# Building a Minibinder against Molybdopterin Synthase

The target is the molybdopterin synthase catalytic subunit from Parachela, part of the pathway that makes the molybdenum cofactor. The chosen site poses a mixed chemical problem. It is rich in aromatic surface (target Trp124, Trp136, Phe143, Trp144 and Tyr54), with target Met57 close by, yet charged residues such as target Lys61, Glu126 and Arg134 lie among these. A binder must cover the greasy parts and still satisfy the polar ones. No experiment stands behind what follows: structures and binding effects alike are model predictions.

Target sequence: MDFAEICEEKFDINRYLGLLCHPGCGGTSVFMGTSRCTSKISDKTVKALDYTAYVPMAVKKLKDVCVNARRTCAVGNIVVAHRVGYVPVGEPGLFVGVSAPHRQAAIQCMDLTITAIKAGVPVWKEEVYEDDTRAWTTNAECFWLPKPPTHSTDLPQK

The starting binder has 86 residues and meets the target mainly through its helices 3 and 5. It is the first reference, and each edit is made on the reference of the moment.

Starting binder: MNKDLKELAKKLKPKDVVSYFKPLDPNDKLIFIFPLVMLISKTKDKKKRKKYLKKLEILRKNKSPEFSEQLQELLEFVIEDVEKEE

Predicted starting complex, target first:
Amino acid sequence: MDFAEICEEKFDINRYLGLLCHPGCGGTSVFMGTSRCTSKISDKTVKALDYTAYVPMAVKKLKDVCVNARRTCAVGNIVVAHRVGYVPVGEPGLFVGVSAPHRQAAIQCMDLTITAIKAGVPVWKEEVYEDDTRAWTTNAECFWLPKPPTHSTDLPQK
Amino acid sequence: MNKDLKELAKKLKPKDVVSYFKPLDPNDKLIFIFPLVMLISKTKDKKKRKKYLKKLEILRKNKSPEFSEQLQELLEFVIEDVEKEE
């Protein structure tokens, strides 16, 4: 069973943990992406992230991520959720859970699923600072942004 | 969202959208597109929503080589989704 949602409200974590239960699964993995008070683009203190999405497409893309993850991984249940709207620092904005027969498959599928969500689900965000100013942020994982044309190398070495 | 770009996305006539949009850098192009998408999703007045949709359609047709496939997919999805409701 796969469960995917976009919601404005705080996650009901106990509900998601219930949806992950599977009698054939001895391993469950969970990731929560939580808003942090630090910024990559500003020295200002972040008090919240304000997420925006075209919800029908974001839901479709979340479901597609689950279908593709299940093709790659032998798992039981997958639960994915992303918040939209105002998410204060300390609250999770992304939930990814996977149950599997054993620990390794649950963890591997969770990591693959997180990567696919960040790469393919069109959710964008503003940082909201303590002084109430705002800035759009672009993440390295947010590939739905335009890229410059490639000539020889398109990624700098770190 | 930058208020100036959101208000400009509301105010620009469809005929002026390409000339304003084309010189924007990739980040500003995104900041211009997303307010249109949000206006389309939240506007109940069909006449206003069609106006915003027309601007988005013009941007889709004037795609740049640097537009990602995923951004193109987003624009196409929004346009088709709204047209289904009509």

## Trial 1

Problem: Two edits come together on helix 5: glutamine 70 to valine and leucine 74 to tyrosine. Gln70 lies against target Phe143, and Leu74 against target Met57. What does the pair do to the predicted strength of the complex?

Solution: It weakens it, so the reference stays. The model settles on no reliable pose, leaving no new contacts to read. Tyrosine's extra bulk may fit poorly, but the two edits cannot be separated.

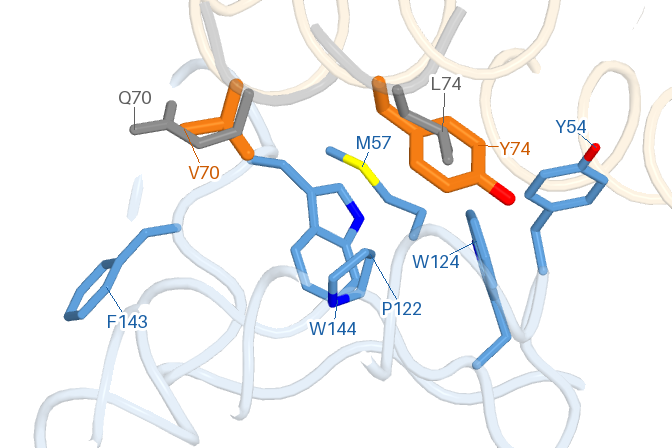
Gln70 to valine and Leu74 to tyrosine, with the old side chains in gray, the new ones in orange and target residues, including Met57, Phe143 and Trp144, in blue. Here and below, any dashes link polar atoms that lie close in one sampled model; the text goes by what most predictions agree on, which may be fewer bonds.

## Trial 2

Problem: The edit is phenylalanine 34 to histidine, in helix 3. Phe34 packs on target Trp124 and Trp144. Would the variant be expected to bind less well than the reference?

Solution: No, it is predicted to bind better, and it becomes the reference. His34 hydrogen-bonds to target Thr52 and packs on Thr52, Trp124 and Trp136. Histidine probably suits this spot because it is both aromatic and polar.

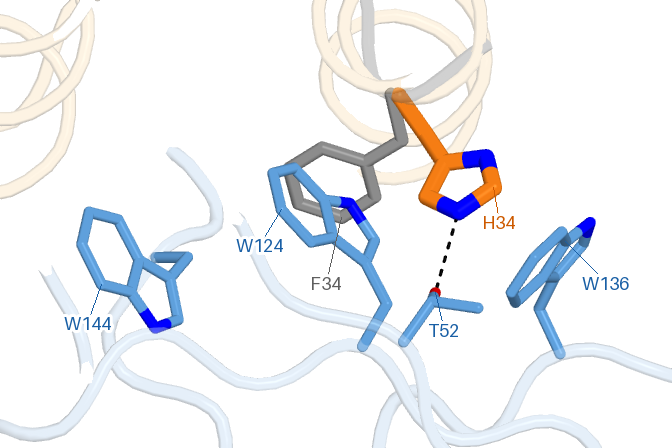
Phe34 to histidine, near target Thr52, Trp124, Trp136 and Trp144.

## Trial 3

Problem: The edit is valine 37 to tyrosine, one helix turn beyond His34. Val37 packs on target Tyr54 and Trp124. Is the edit likely to be harmful to binding?

Solution: Yes, the prediction is much weaker binding, and the reference stays. No dependable pose emerges. A likely reason is size: tyrosine is far larger than the valine that sits between two aromatic residues.

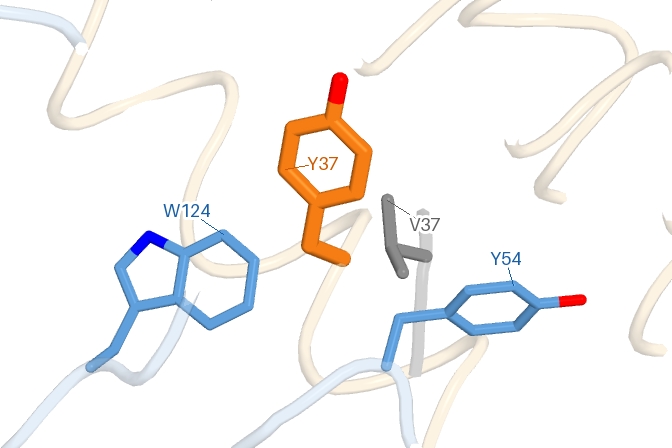
Val37 to tyrosine, near target Tyr54 and Trp124.

## Trial 4

Problem: Two edits come together: leucine 30 to valine in helix 3 and valine 78 to serine in helix 5. Leu30 packs on target Trp124, Trp144 and Leu145, and its backbone hydrogen-bonds to Trp124. Val78 packs on target Tyr54. Does the pair sacrifice predicted strength?

Solution: Yes, a great deal of it, and the reference stays. Again the pose is too uncertain to read. Both edits trim nonpolar surface, which may matter, but neither can be blamed alone.

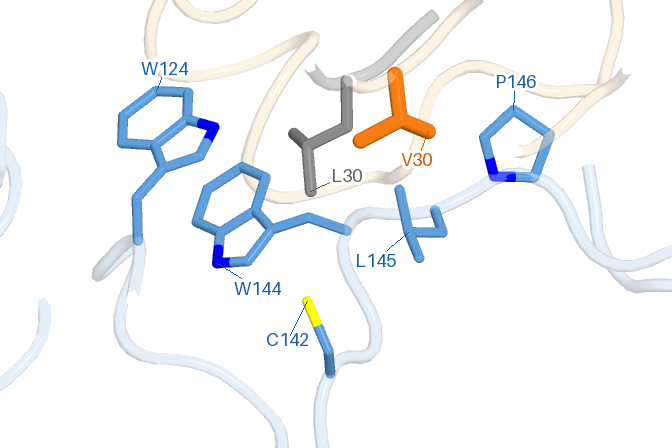
Leu30 to valine, with the variant laid onto the earlier design's pose, near target Trp124, Trp144 and Leu145.

## Trial 5

Problem: The edit is leucine 71 to arginine, in helix 5. Leu71 packs on target Trp144. What does it do to the predicted strength of the complex?

Solution: It weakens it greatly, so the reference stays. Arg71 packs on target Trp144 and Leu145 and hydrogen-bonds to the backbone of Trp144, but the whole pose shifts. Leu30 loses its backbone bond to target Trp124, and His34 trades its bond to Thr52 for one to Trp124. A long, charged side chain probably suits this nonpolar contact badly.

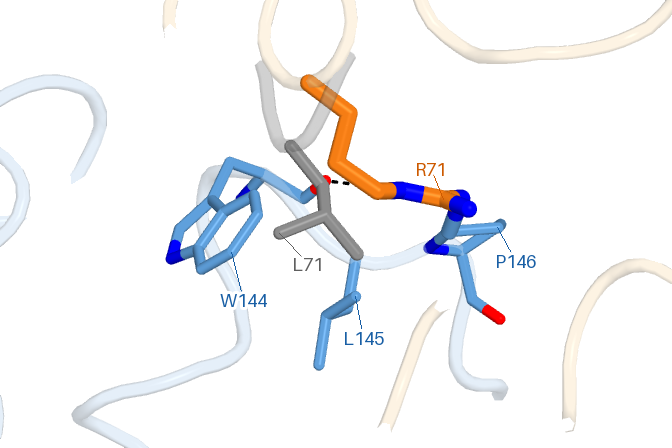
Leu71 to arginine, near target Trp144, Leu145 and Pro146.

## Trial 6

Problem: The edit is glutamate 73 to valine, in helix 5. Glu73 packs on target Met57 and forms a salt bridge with target Lys61. Would the variant be expected to bind less well than the reference?

Solution: No, about as well, so the reference stays. Val73 only grazes target Met57, and the salt bridge is gone. That bridge, at the surface, may add little net strength.

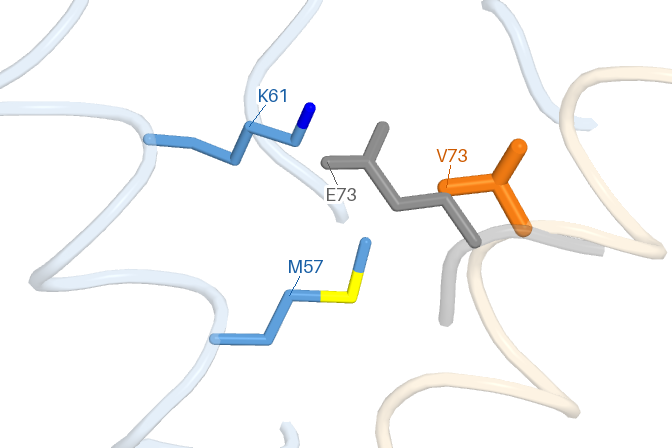
Glu73 to valine, near target Met57 and Lys61.

## Trial 7

Problem: The edit is methionine 1 to aspartate, at the binder's loose N-terminus. Met1 has only a marginal contact with target Arg134. Is the edit likely to be harmful to binding?

Solution: No, it is likely neutral, and the reference stays. Asp1 holds no lasting contact with the target, although binder Ser68 gains a hydrogen bond to the backbone of target Trp144. With so little contact before or after, a small effect is unsurprising.

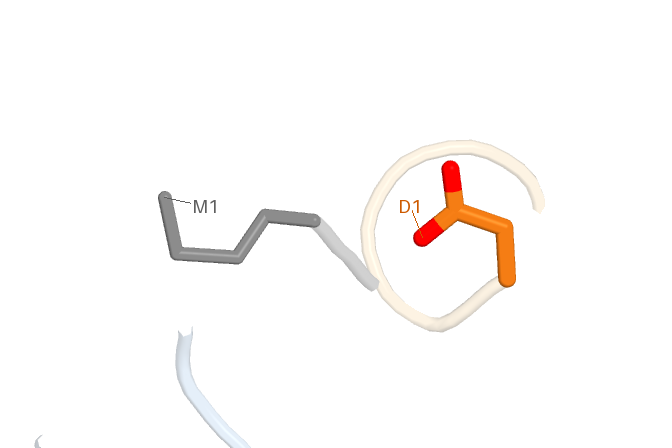
Met1 to aspartate, with the old binder laid onto the new pose and no target residue close enough to be drawn.

## Trial 8

Problem: The edit is aspartate 81 to threonine, near the end of helix 5. Asp81 packs on target Tyr54 and hydrogen-bonds to it. Does the edit sacrifice predicted strength?

Solution: Yes, strength is lost, and the reference stays. Thr81 makes only slight contact with target Tyr54, without the hydrogen bond. The shorter, uncharged side chain probably cannot replace what aspartate provides.

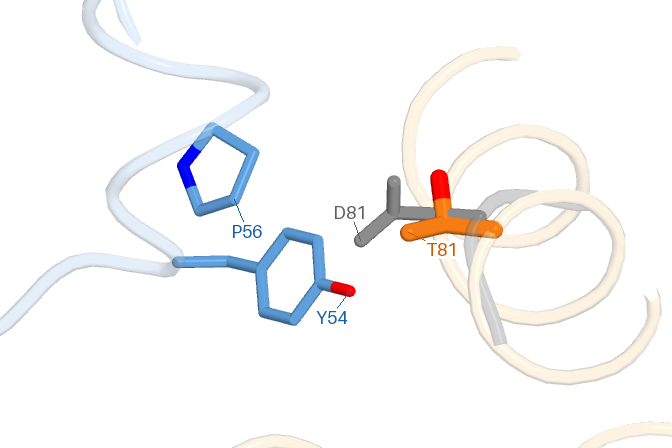
Asp81 to threonine, near target Tyr54 and Pro56.

## Trial 9

Problem: The edit is serine 41 to tryptophan, in helix 3. Ser41 packs on target Tyr54. What does it do to the predicted strength of the complex?

Solution: Nothing notable, so the reference stays. Trp41 spreads over target Tyr54, Val55 and Pro56, while Leu30 loses its backbone hydrogen bond to target Trp124. The added nonpolar contact may be offset by that loss.

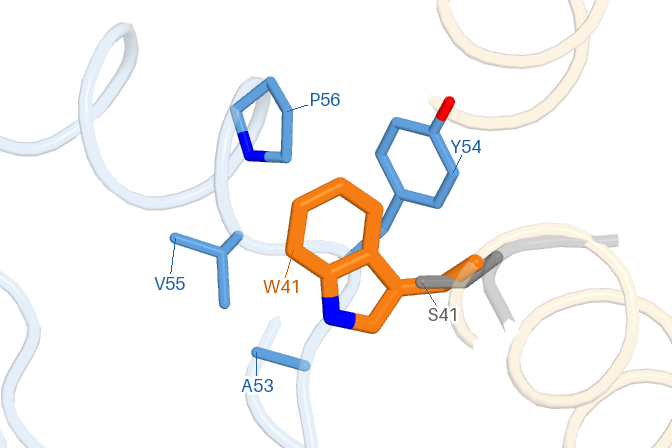
Ser41 to tryptophan, near target Ala53, Tyr54, Val55 and Pro56.

## Trial 10

Problem: Two edits come together: lysine 29 to glutamate in helix 3 and leucine 74 to phenylalanine in helix 5. Lys29 has no steady target contact; Leu74 packs on target Met57, Trp124 and Trp144. Would the variant be expected to bind less well than the reference?

Solution: Yes, less well, and the reference stays. Glu29 forms a salt bridge with target Lys125, but the pose shifts and Phe74 packs on target Tyr54 and Met57 instead of the tryptophans. The lost tryptophan contact may outweigh the new bridge, though the edits are not separated.

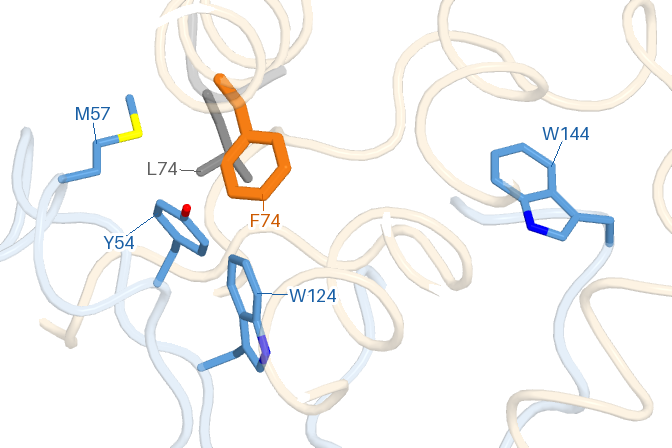
Leu74 to phenylalanine, near target Tyr54, Met57, Trp124 and Trp144.

## Trial 11

Problem: The edit is the binder's own lysine 61 to asparagine, in helix 4. This lysine has no steady contact with the target. Is the edit likely to be harmful to binding?

Solution: No, it is likely beneficial, and the variant becomes the reference. Asn61 does not touch the target either. Binder Asn2 gains a hydrogen bond to target Glu126, while Leu30 loses its backbone bond to Trp124. These contacts do not clearly explain the gain.

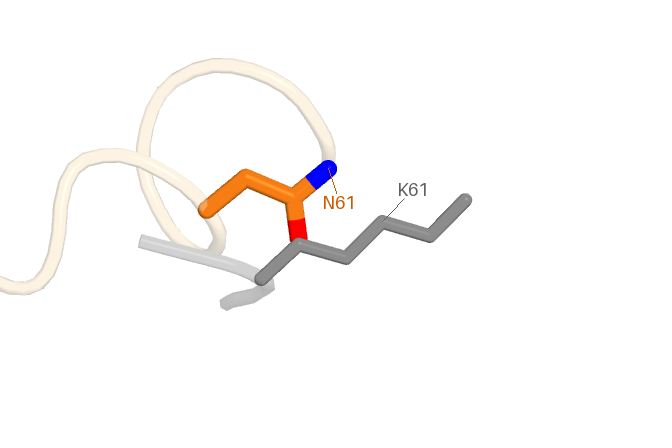
Binder Lys61 to asparagine, with no target residue close enough to be drawn.

## Trial 12

Problem: The edit is leucine 74 to histidine, in helix 5. Leu74 packs on target Met57, Trp124 and Phe143. Does the edit sacrifice predicted strength?

Solution: Yes, heavily, and the reference stays. His74 packs on target Met57, Pro122 and Trp124 but leaves Phe143, and Val37 loses Trp124. A polar ring is probably a poor substitute for leucine in such nonpolar surroundings.

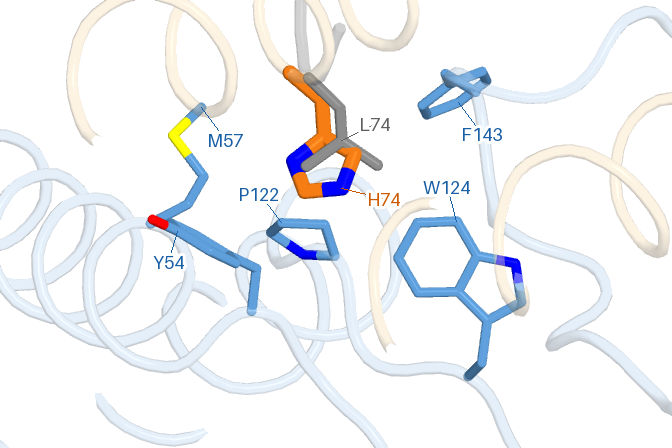
Leu74 to histidine, near target Met57, Pro122, Trp124 and Phe143.

## Trial 13

Problem: The edit is methionine 1 to phenylalanine, again at the N-terminus. Met1 now has no steady target contact. What does it do to the predicted strength of the complex?

Solution: Nothing notable, so the reference stays. Phe1 makes no steady contact either. Ser68 gains a hydrogen bond to the backbone of target Trp144 as Asn2 loses its bond to Glu126, an exchange that may roughly balance.

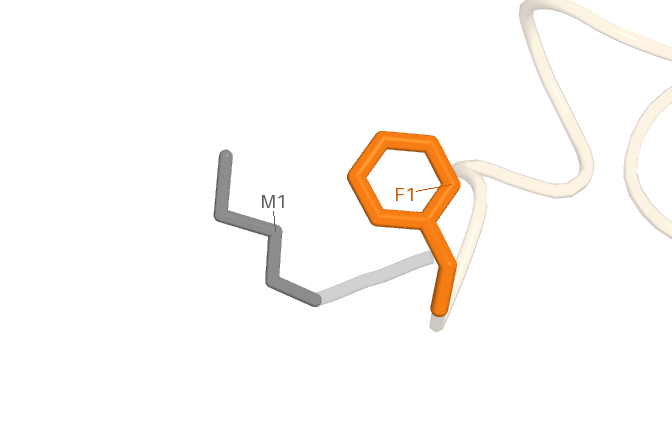
Met1 to phenylalanine, with the old binder laid onto the new pose and no target residue close enough to be drawn.

## Trial 14

Problem: The edit is glutamate 73 to tyrosine, in helix 5. Glu73 packs on target Met57 and pairs with target Lys61. Would the variant be expected to bind less well than the reference?

Solution: Yes, less well, and the reference stays. Tyr73 packs on both target residues, without the salt bridge. Valine also gave up that bridge at little cost, so tyrosine's bulk is the likelier problem, though the contacts do not prove it.

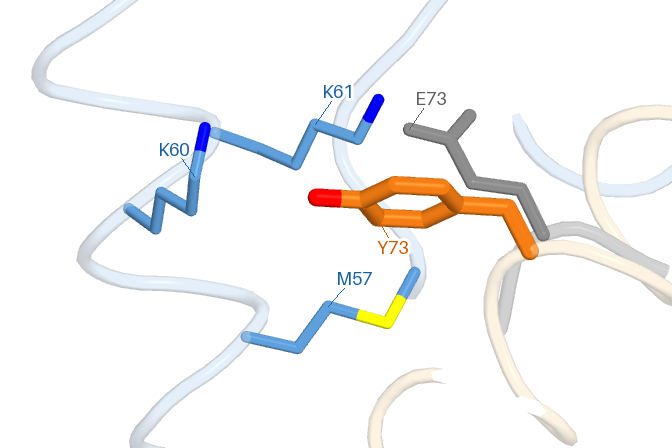
Glu73 to tyrosine, near target Met57, Lys60 and Lys61.

## Trial 15

Problem: The edit is glutamate 66 to glycine, in the loop before helix 5. Glu66 packs on target Pro146. Is the edit likely to be harmful to binding?

Solution: No, it is likely beneficial, and the variant becomes the reference. Gly66 does not touch the target, but the pose shifts: Leu30 regains its backbone bond to target Trp124 and Gln70 packs on Trp144, while Ser68 loses a bond to the backbone of Phe143. Removing a charged side chain from beside a nonpolar proline may help.

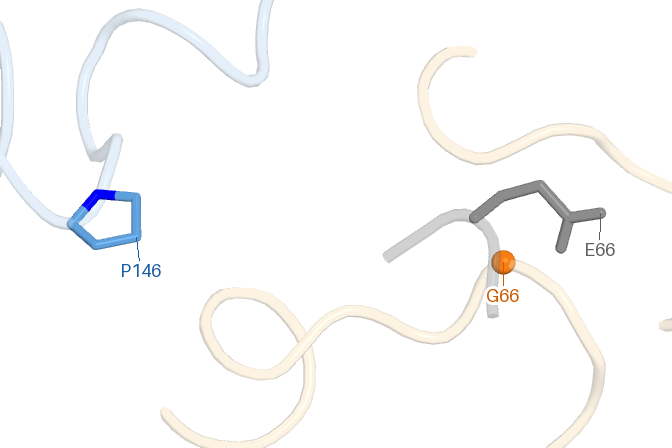
Glu66 to glycine, near target Pro146.

## Trial 16

Problem: Two edits come together in helix 3: proline 26 to alanine and leucine 30 to glycine. Pro26 has no steady target contact; Leu30 packs on target Trp144 and its backbone hydrogen-bonds to Trp124. Does the pair sacrifice predicted strength?

Solution: No, strength is predicted to improve, and the variant becomes the reference. The backbones of Ala26 and Asn27 both hydrogen-bond to target Trp144, and Gly30 keeps the backbone bond to Trp124 without the packing. Alanine's backbone is freer to hydrogen-bond than proline's, a plausible contribution, but the edits' shares are unknown.

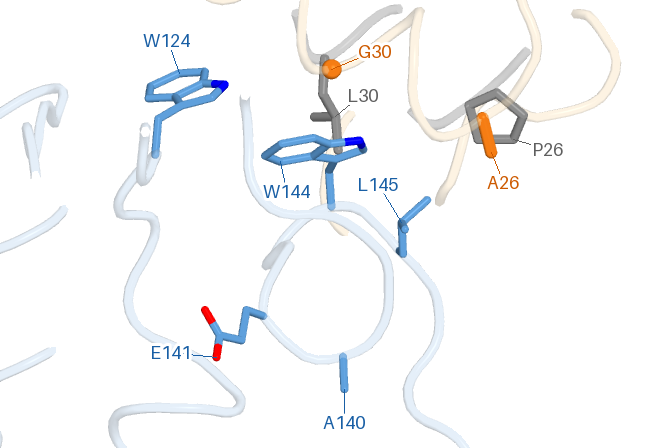
Pro26 to alanine and Leu30 to glycine, near target Trp124, Trp144 and Leu145.

## Trial 17

Problem: The edit leucine 74 to histidine returns on the new reference, where Leu74 again packs on target Met57, Trp124 and Phe143. What does it do to the predicted strength of the complex?

Solution: It weakens it greatly, so the reference stays. His74 keeps all three contacts and adds target Pro122, yet Val37 and Met38 both lose Trp124. Histidine's polarity remains the likely drawback.

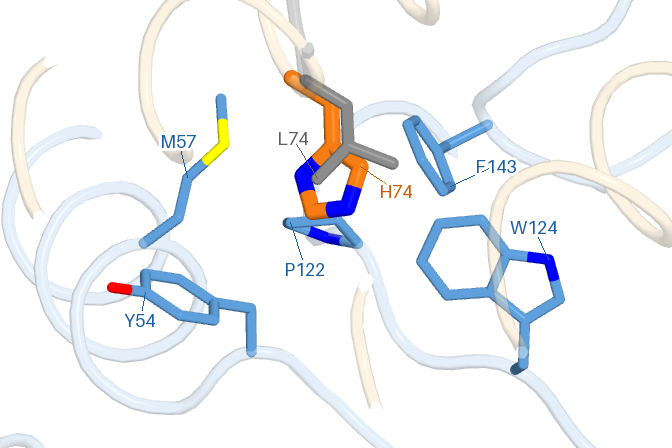
Leu74 to histidine on the later reference, near target Met57, Pro122, Trp124 and Phe143.

## Trial 18

Problem: The edit is phenylalanine 67 to leucine, in the loop before helix 5. Phe67 has no steady target contact. Would the variant be expected to bind less well than the reference?

Solution: No, about as well, so the reference stays. Leu67 makes no steady contact either, though Gln70 now packs on target Phe143. One nonpolar side chain replaces another away from the target, so little change is reasonable.

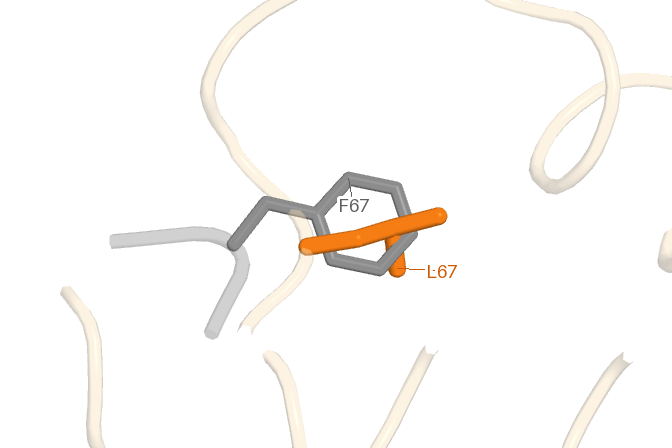
Phe67 to leucine, with no target residue close enough to be drawn.

## The best design

The overall best is the variant from trial 16. It carries histidine 34, asparagine 61, glycine 66, alanine 26 and glycine 30, and is predicted to bind far better than the starting binder.

Final binder: MNKDLKELAKKLKPKDVVSYFKPLDANDKGIFIHPLVMLISKTKDKKKRKKYLKKLEILRNNKSPGFSEQLQELLEFVIEDVEKEE

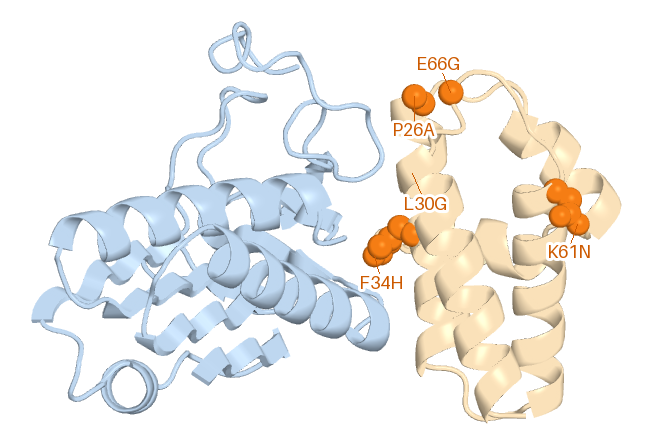
The whole final complex, with the target in pale blue, the binder in pale orange and the side chains that differ from the start as orange spheres.

## What this target wants from a binder

The predictions favor a nonpolar core in the binder, set against target Trp124, Trp144, Tyr54 and Met57. Position 74 wants leucine: histidine fails twice alone, and tyrosine and phenylalanine fail in pairs with other edits. Position 71 also favors leucine over arginine, and position 37 favors compact valine over tyrosine.

Polar groups pay at particular places. Histidine at 34 can both stack and hydrogen-bond, and aspartate at 81 serves target Tyr54 better than threonine. At 73, glutamate and valine are predicted to do equally well, while tyrosine does worse. Position 41 tolerates tryptophan without gaining from it.

At the start of helix 3, backbone hydrogen bonds to target Trp124 and Trp144 accompany the gain from alanine 26 and glycine 30, whose separate effects remain unknown. Glycine suits position 66 better than glutamate. Positions 1 and 67 matter little in the edits tried, while asparagine at 61 helps for reasons the contacts leave open. What to avoid, then, is bulk at 37, charge at 71, and anything but leucine at 74 without good reason.